The target is a YwgA family protein from Bacillaceae, or possibly one domain of it, and the binder is a 79-residue minibinder with two helices.

Target sequence: MLNDHLNVMALFSMSGEVVGRKKLQKMVYIAKHLGFPFNERYHFHRYGPYSDELTVRLEELCNLGFLEEYEEDKGHYAQYRYILSSRGEDFLKMYRSPLSVYGPLCNSLNTQSSRFLELLSTIIYFEGLEKRKRDDKIRQLKKKQNYTELDFKEAYTYLKELEQHKPTVM

Starting binder: GLKEKIKETEKRIKNAIKNLKELKEERKEAKEKIKAGENEEAWLRALEILIEMYKEYIKRLKQRKKDLIKELKEEEEEN

The two are predicted to dock like this:
Amino acid sequence: MLNDHLNVMALFSMSGEVVGRKKLQKMVYIAKHLGFPFNERYHFHRYGPYSDELTVRLEELCNLGFLEEYEEDKGHYAQYRYILSSRGEDFLKMYRSPLSVYGPLCNSLNTQSSRFLELLSTIIYFEGLEKRKRDDKIRQLKKKQNYTELDFKEAYTYLKELEQHKPTVM
Amino acid sequence: GLKEKIKETEKRIKNAIKNLKELKEERKEAKEKIKAGENEEAWLRALEILIEMYKEYIKRLKQRKKDLIKELKEEEEEN
Repeated sequence: MLNDHLNVMALFSMSGEVVGRKKLQKMVYIAKHLGFPFNERYHFHRYGPYSDELTVRLEELCNLGFLEEYEEDKGHYAQYRYILSSRGEDFLKMYRSPLSVYGPLCNSLNTQSSRFLELLSTIIYFEGLEKRKRDDKIRQLKKKQNYTELDFKEAYTYLKELEQHKPTVM
Repeated sequence: GLKEKIKETEKRIKNAIKNLKELKEERKEAKEKIKAGENEEAWLRALEILIEMYKEYIKRLKQRKKDLIKELKEEEEEN
């Protein structure tokens, strides 16, 4: 319980501000795949991999004052910004987490678009499928995203780079 | 509406009580580890702080539920 709160706070401490609830879900999913010790369970949802447990945890971290949520009006939809509060930073400092090795991973993921991370997370979700079948399934499931061959090439190249530089926790 | 807000608040109370119970178990485990000579004092301090924050959060949620129930009764009396 405490460890799960600290893991999410550590992600924000290393990533800085995260813009978008969907992007955050994908960042956590991909980081978990690469060894970040998240325990939140994921299932496949309309928007790709999604964790209800993470959503509840974010709400509680906000209500406890560890995380700040800001709403931005984008006209046709609201976009949410998340940042670790000063209270959250102070609480995290009380416990010296070994998660700093994930800083480069968290920073790199946060520079990517939500659309790109959706593709990457979906590739990871279907990693048990042979590549041709996986790519075809993703195109079928995600027709509205119009993922190109270039999108797939970039996603596989990036994933390979992440896996080659996977952090090692001592 | 008010009925939905009350249900949402009850769910948050139930989840927060469950989480508080889990934190109290983690505190008990940390105390046992300290007795066994393990270096868990910083972890125990973090647990104690979080436990107190959850107690206050539950108190606020229970007060919110009471306020919503009162508001619902007033709305029903007007109709």

The target's site comprises its N-terminus (Met1, Leu2, His5), a largely polar stretch from Val56 to Phe66, and a helical patch of Arg87, Phe91, Met94 and Tyr95. All structures and binding outcomes here are computed, not measured. Replacements are always in the binder, and each mutant is compared with the parent sequence, the best design so far.

Q: Leu50 packs against target Leu2, His5 and Phe66, Tyr54 hydrogen-bonds to target His5 and Glu60, and Tyr57 to target Asn63. How does Leu50→Ala/Tyr54→Phe/Tyr57→Leu affect predicted affinity?

A: Very negatively, and no reliable complex emerges. Losing both hydroxyls and shrinking a central hydrophobic residue may each contribute.

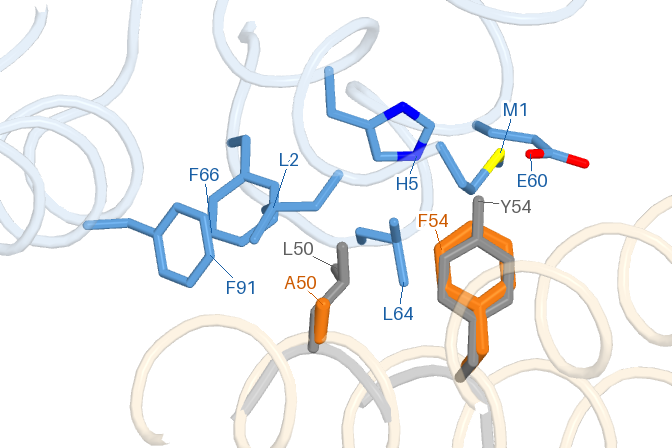
Tyr54→Phe/Leu50→Ala overlaid on the parent's pose near target His5, Glu60 and Phe66, with old side chains gray, new ones orange and target residues blue. These views use one predicted model apiece and draw its polar contacts as dashes; the description keeps to bonds found in a majority of the models.

Q: Asn15 grazes target Val56 and Glu60, Asn19 hydrogen-bonds to that glutamate, and Ile49 rests on target Phe91 and Met94. Should Asn15→Asp/Asn19→Phe/Ile49→Glu bind worse than the parent sequence?

A: Yes, far worse in the prediction, with no dependable docking. Asp15 could repel target Glu60, Phe19 cannot hydrogen-bond through its side chain, and Glu49 would put charge on a nonpolar patch.

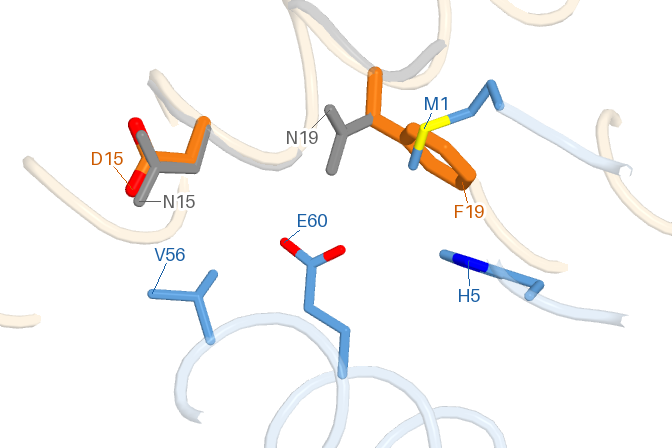
Asn19→Phe/Asn15→Asp overlaid on the parent's pose near target Met1, Val56 and Glu60.

Q: Arg45 lies against target Met94, and Leu50 among target Leu2, His5 and Phe66. Is modelled binding impaired by Arg45→Val/Leu50→Arg?

A: Yes, severely, and the binder's placement becomes uncertain. Burying arginine's charge at position 50 is a plausible cause, though Val45 may contribute.

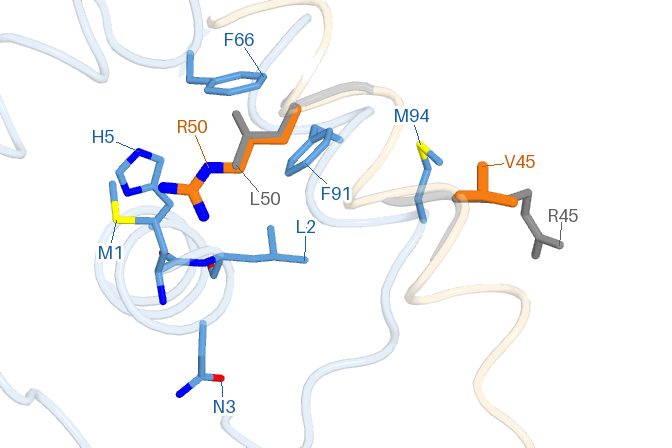
Leu50→Arg/Arg45→Val overlaid on the parent's pose near target Leu2, Phe66 and Met94.

Q: Asn19 contacts target Met1 and Glu60, Ile49 target Phe91 and Met94, and Met53 target Leu64, Phe66 and Arg87. Is Asn19→Phe/Ile49→Tyr/Met53→Phe predicted to make a poorer binder?

A: Yes, much poorer, without a trustworthy binding mode. Some of these rings may crowd the interface, and the side-chain hydrogen bond at position 19 is again forfeited.

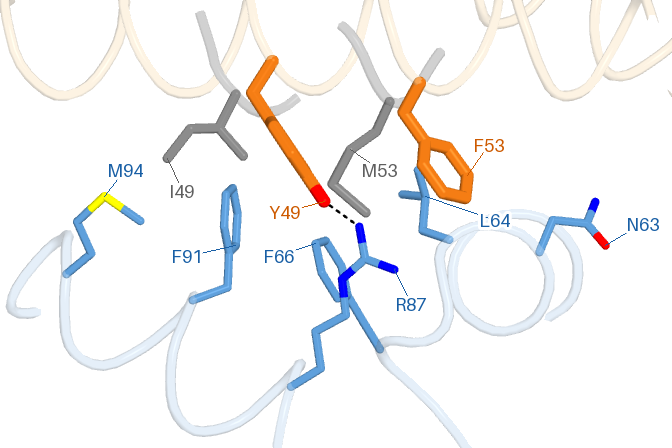
Met53→Phe/Ile49→Tyr near target Phe66, Arg87, Phe91 and Met94.

Q: Lys11 has no lasting target contact, while Arg12 forms a salt bridge with target Glu59. Is Lys11→Arg/Arg12→Lys expected to bind less well?

A: No, it is predicted to bind better and becomes the parent sequence. Arg11 takes over the salt bridge while Lys12 packs against the same glutamate, so engaging it with both residues may be the advantage.

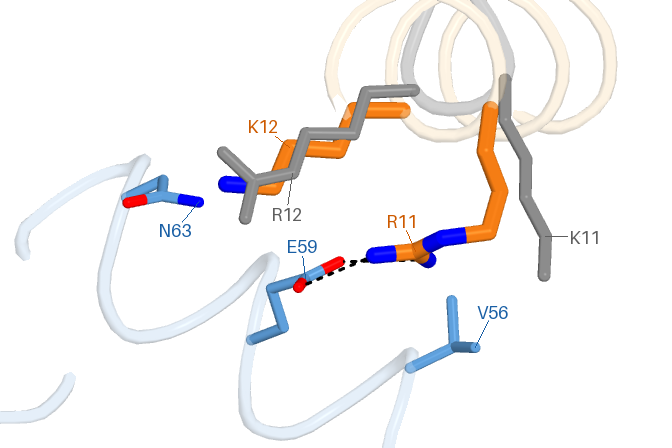
Arg12→Lys/Lys11→Arg near target Val56, Glu59 and Asn63.

Q: Ala42 brushes target Met94, Trp43 covers target Leu2, Asn3, Leu6 and Tyr95, and Met53 meets target Leu64, Phe66 and Arg87. Does Ala42→Ile/Trp43→Arg/Met53→Glu strengthen the modelled hold?

A: Yes, and all three replacements are carried forward. Ile42 and Arg43 pack against target Tyr95, and Glu53 forms a salt bridge with target Arg87. Together these apparently outweigh losing tryptophan's broad coverage and Tyr57's hydrogen bond.

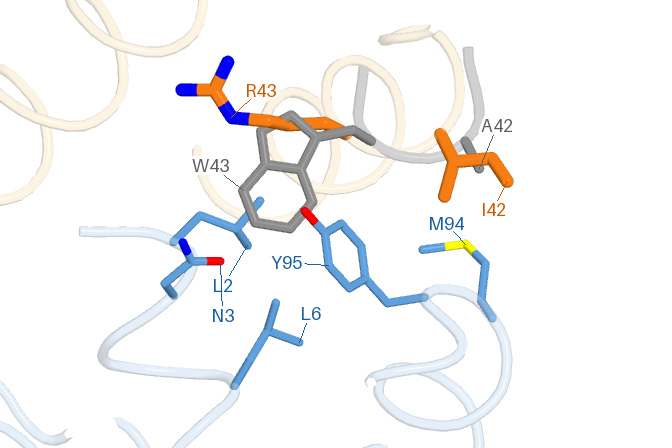
Trp43→Arg/Ala42→Ile near target Leu2, Met94 and Tyr95.

Q: Arg11 pairs with target Glu59, Glu26 hydrogen-bonds to the backbone of target Met1 and Leu2, and Arg60 to that of target Asn63. What does Arg11→Met/Glu26→Gln/Arg60→Asn do to computed affinity?

A: It lowers it. Met11 and Asn60 make no steady contact, and Gln26 keeps only the bond to target Leu2. Shedding several polar links together probably explains the decline.

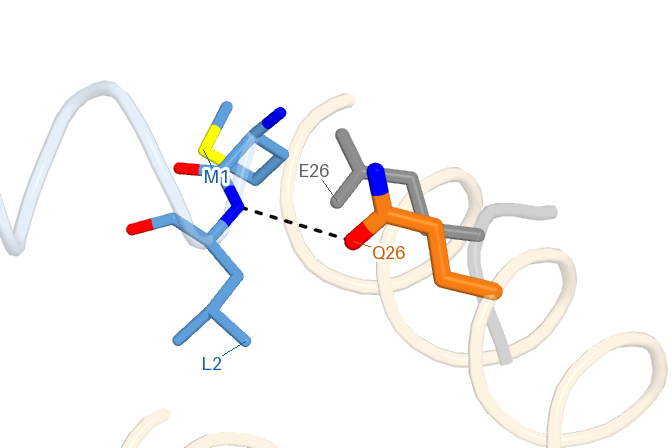
Glu26→Gln near target Met1 and Leu2.

Q: Arg11 binds target Glu59, Glu26 the target's N-terminal backbone, and Ile49 target Phe91 and Met94. Should Arg11→Glu/Glu26→Lys/Ile49→Met bind worse?

A: Yes, much worse by prediction, with no convincing complex. Glu11 would face another acid and Lys26 cannot accept backbone hydrogen bonds through its side chain, so the milder Met49 is not necessarily responsible.

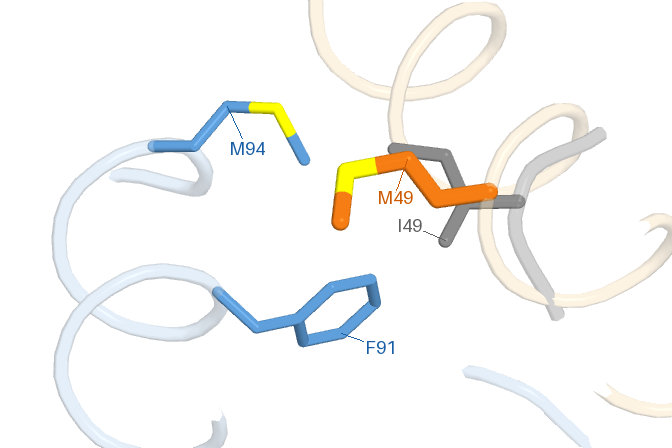
Ile49→Met near target Phe91 and Met94.

Q: Lys3 and Glu78 make no stable target contact, while Asn19 touches target Met1 and hydrogen-bonds to target Glu60. Does Lys3→Arg/Asn19→Thr/Glu78→Arg impair predicted binding?

A: No, it enhances it, and this mutant becomes the parent sequence. Thr19 keeps both interactions, Tyr54 gains a hydrogen bond to target Arg57, and Glu53 packs against target Leu64. Threonine may seat the binder better, though effects from the two noncontacting arginines cannot be excluded.

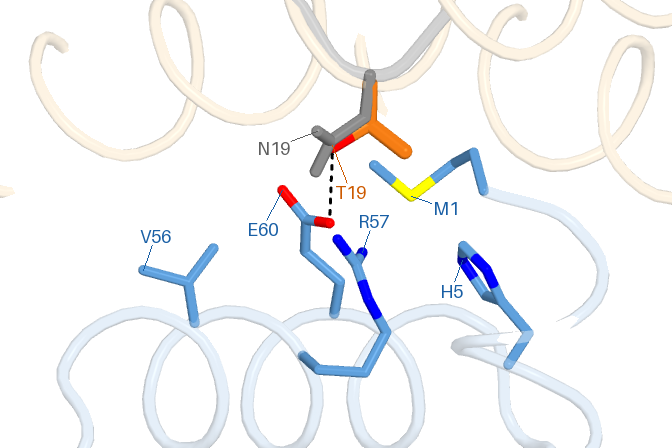
Asn19→Thr near target Met1, Arg57 and Glu60.

Q: Glu53 pairs with target Arg87, and Tyr54 hydrogen-bonds to target His5, Arg57 and Glu60. Is the modelled binder worse after Glu53→Trp/Tyr54→Thr?

A: Yes, far worse. Trp53 packs against target Phe66 and Arg87 without a salt bridge, and Thr54 only skims target Leu64. Threonine seems too short to reach tyrosine's polar partners.

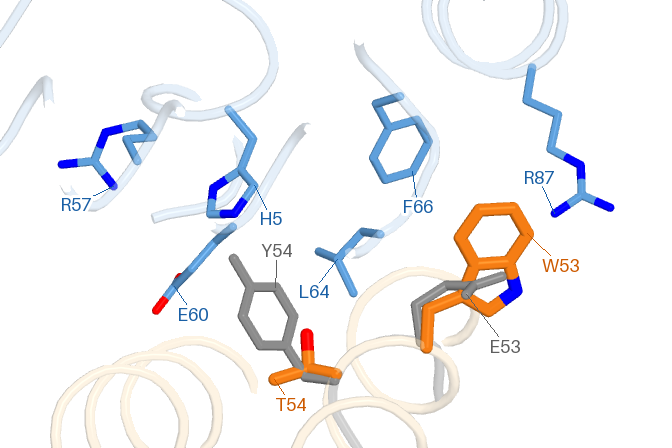
Glu53→Trp/Tyr54→Thr near target His5, Arg57, Glu60 and Arg87.

Q: Arg45 packs against target Met94 and Leu47 against target Leu2. Is Arg45→Asn/Leu47→Met predicted to bind less well?

A: No, about equally well, so the parent sequence stays. Met47 preserves its contact, while Asn45 makes only glancing contact. Arg43 now reaches target Leu2 and Asn3, perhaps compensating.

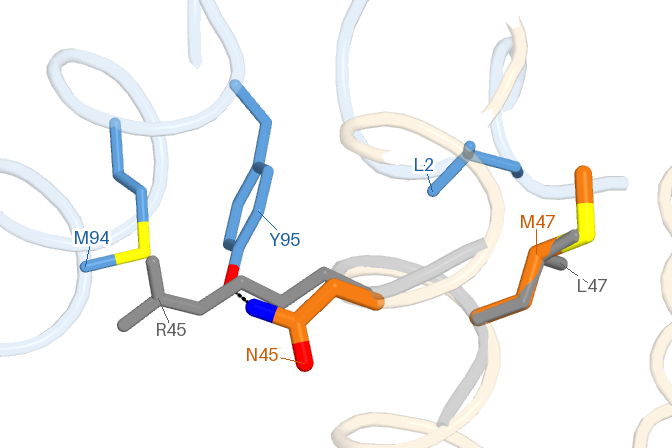
Arg45→Asn/Leu47→Met near target Leu2, Met94 and Tyr95.

Q: Lys12 rests on target Glu59, Ala16 makes a backbone hydrogen bond with target Glu60, and Glu53 pairs with target Arg87. Does Lys12→Gln/Ala16→Asn/Glu53→Phe tighten computed binding?

A: No, it stays roughly level, and the mutant is not kept. Gln12 grazes target Asn63, Asn16 packs against target Glu60, and Phe53 against target Leu64, Phe66 and Arg87. Packing may substitute for the salt bridge, suggesting that Phe53's earlier poor showing came from its companion replacements.

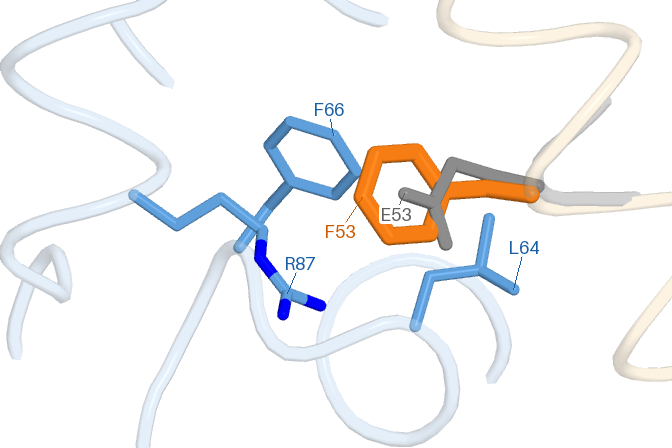
Glu53→Phe near target Leu64, Phe66 and Arg87.

Q: Glu22 touches target Met1, Ala46 target Leu2, Phe91 and Tyr95, and Tyr57 target Asn63 and Leu64. What is the predicted effect of Glu22→Gly/Ala46→Lys/Tyr57→Gly?

A: Negative. Lys46 retains its neighbors and adds a hydrogen bond to the backbone of target Phe91, but the glycines give up nearly all contact. They may also destabilize the helices.

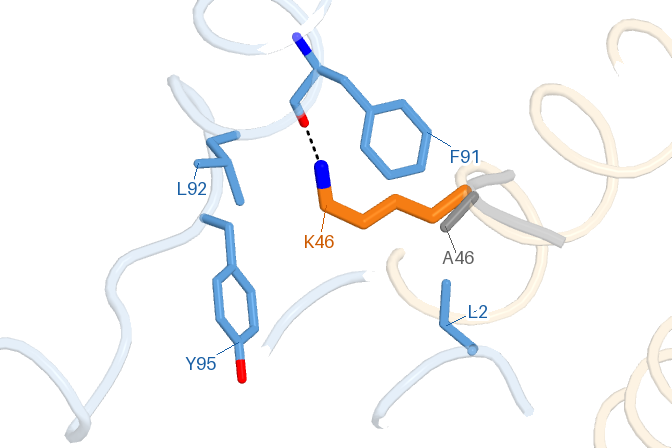
Ala46→Lys near target Leu2, Phe91 and Tyr95.

Q: Ala16 adjoins target Glu60, Leu23 target Met1, and Ile49 target Phe91 and Met94. Should Ala16→Ile/Leu23→Lys/Ile49→Asn bind worse?

A: Yes, drastically worse in the model, which finds no credible pose. Two hydrophobic contacts turn polar, a likely cost, and Ile16 may add crowding.

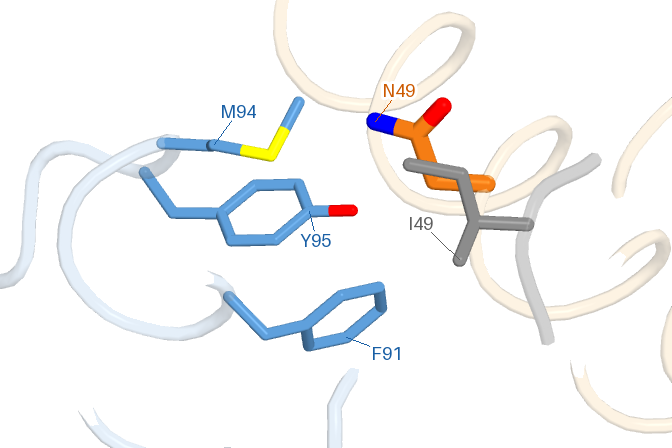
Ile49→Asn near target Phe91, Met94 and Tyr95.

Q: Arg11 and Glu53 form salt bridges with target Glu59 and Arg87, respectively. Is predicted binding impaired by Arg11→Asn/Glu53→Asp?

A: No, it is about preserved, and the parent sequence stands. Asp53 keeps its salt bridge. Asn11 disengages, but Lys12 now pairs with target Glu59, probably covering the loss.

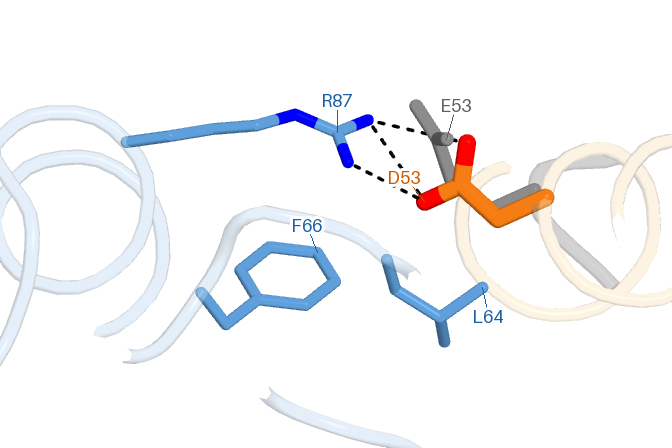
Glu53→Asp near target Leu64, Phe66 and Arg87.

The best design combines Lys11→Arg/Arg12→Lys, Ala42→Ile/Trp43→Arg/Met53→Glu and Lys3→Arg/Asn19→Thr/Glu78→Arg. It is predicted to bind far better than the start, with a confidently modelled interface.

Final binder: GLREKIKETERKIKNAIKTLKELKEERKEAKEKIKAGENEEIRLRALEILIEEYKEYIKRLKQRKKDLIKELKEEEERN

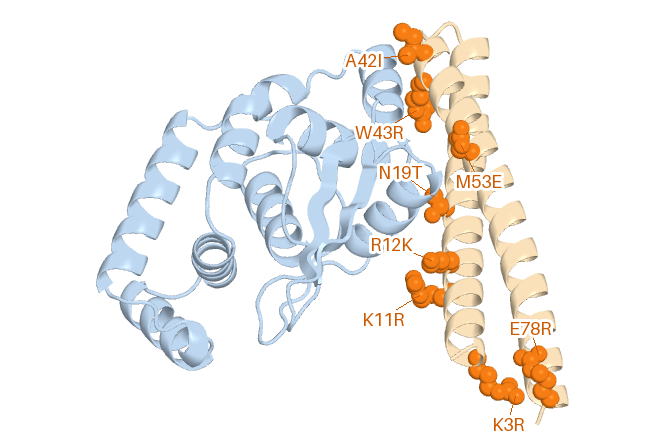
The final complex, with the target pale blue, the binder pale orange and side chains differing from the start as orange spheres.

Q: What does this target want from a binder?

A: Because replacements always came in groups, individual roles are inferred. The predictions favor a hydrophobic face of Ile42, Ala46, Ile49 and Leu50 against the target's Leu2, Phe66, Phe91, Met94 and Tyr95. Beside it, they favor Tyr54 reaching target His5, Arg57 and Glu60, and Tyr57 covering target Asn63 and Leu64. Position 53 accepts either an acid that pairs with target Arg87 or a phenylalanine that packs there, and positions 45 and 47 allow some variation.

On the first helix, they favor a positive charge at 11 or 12 for target Glu59, a small hydrogen-bonding residue at 19 for target Glu60, and Leu23 and Glu26 at the target's N-terminus. They argue against replacing Ile49, Leu50 or Tyr54, putting acids opposite the target's glutamates, or introducing glycine at helical contacts.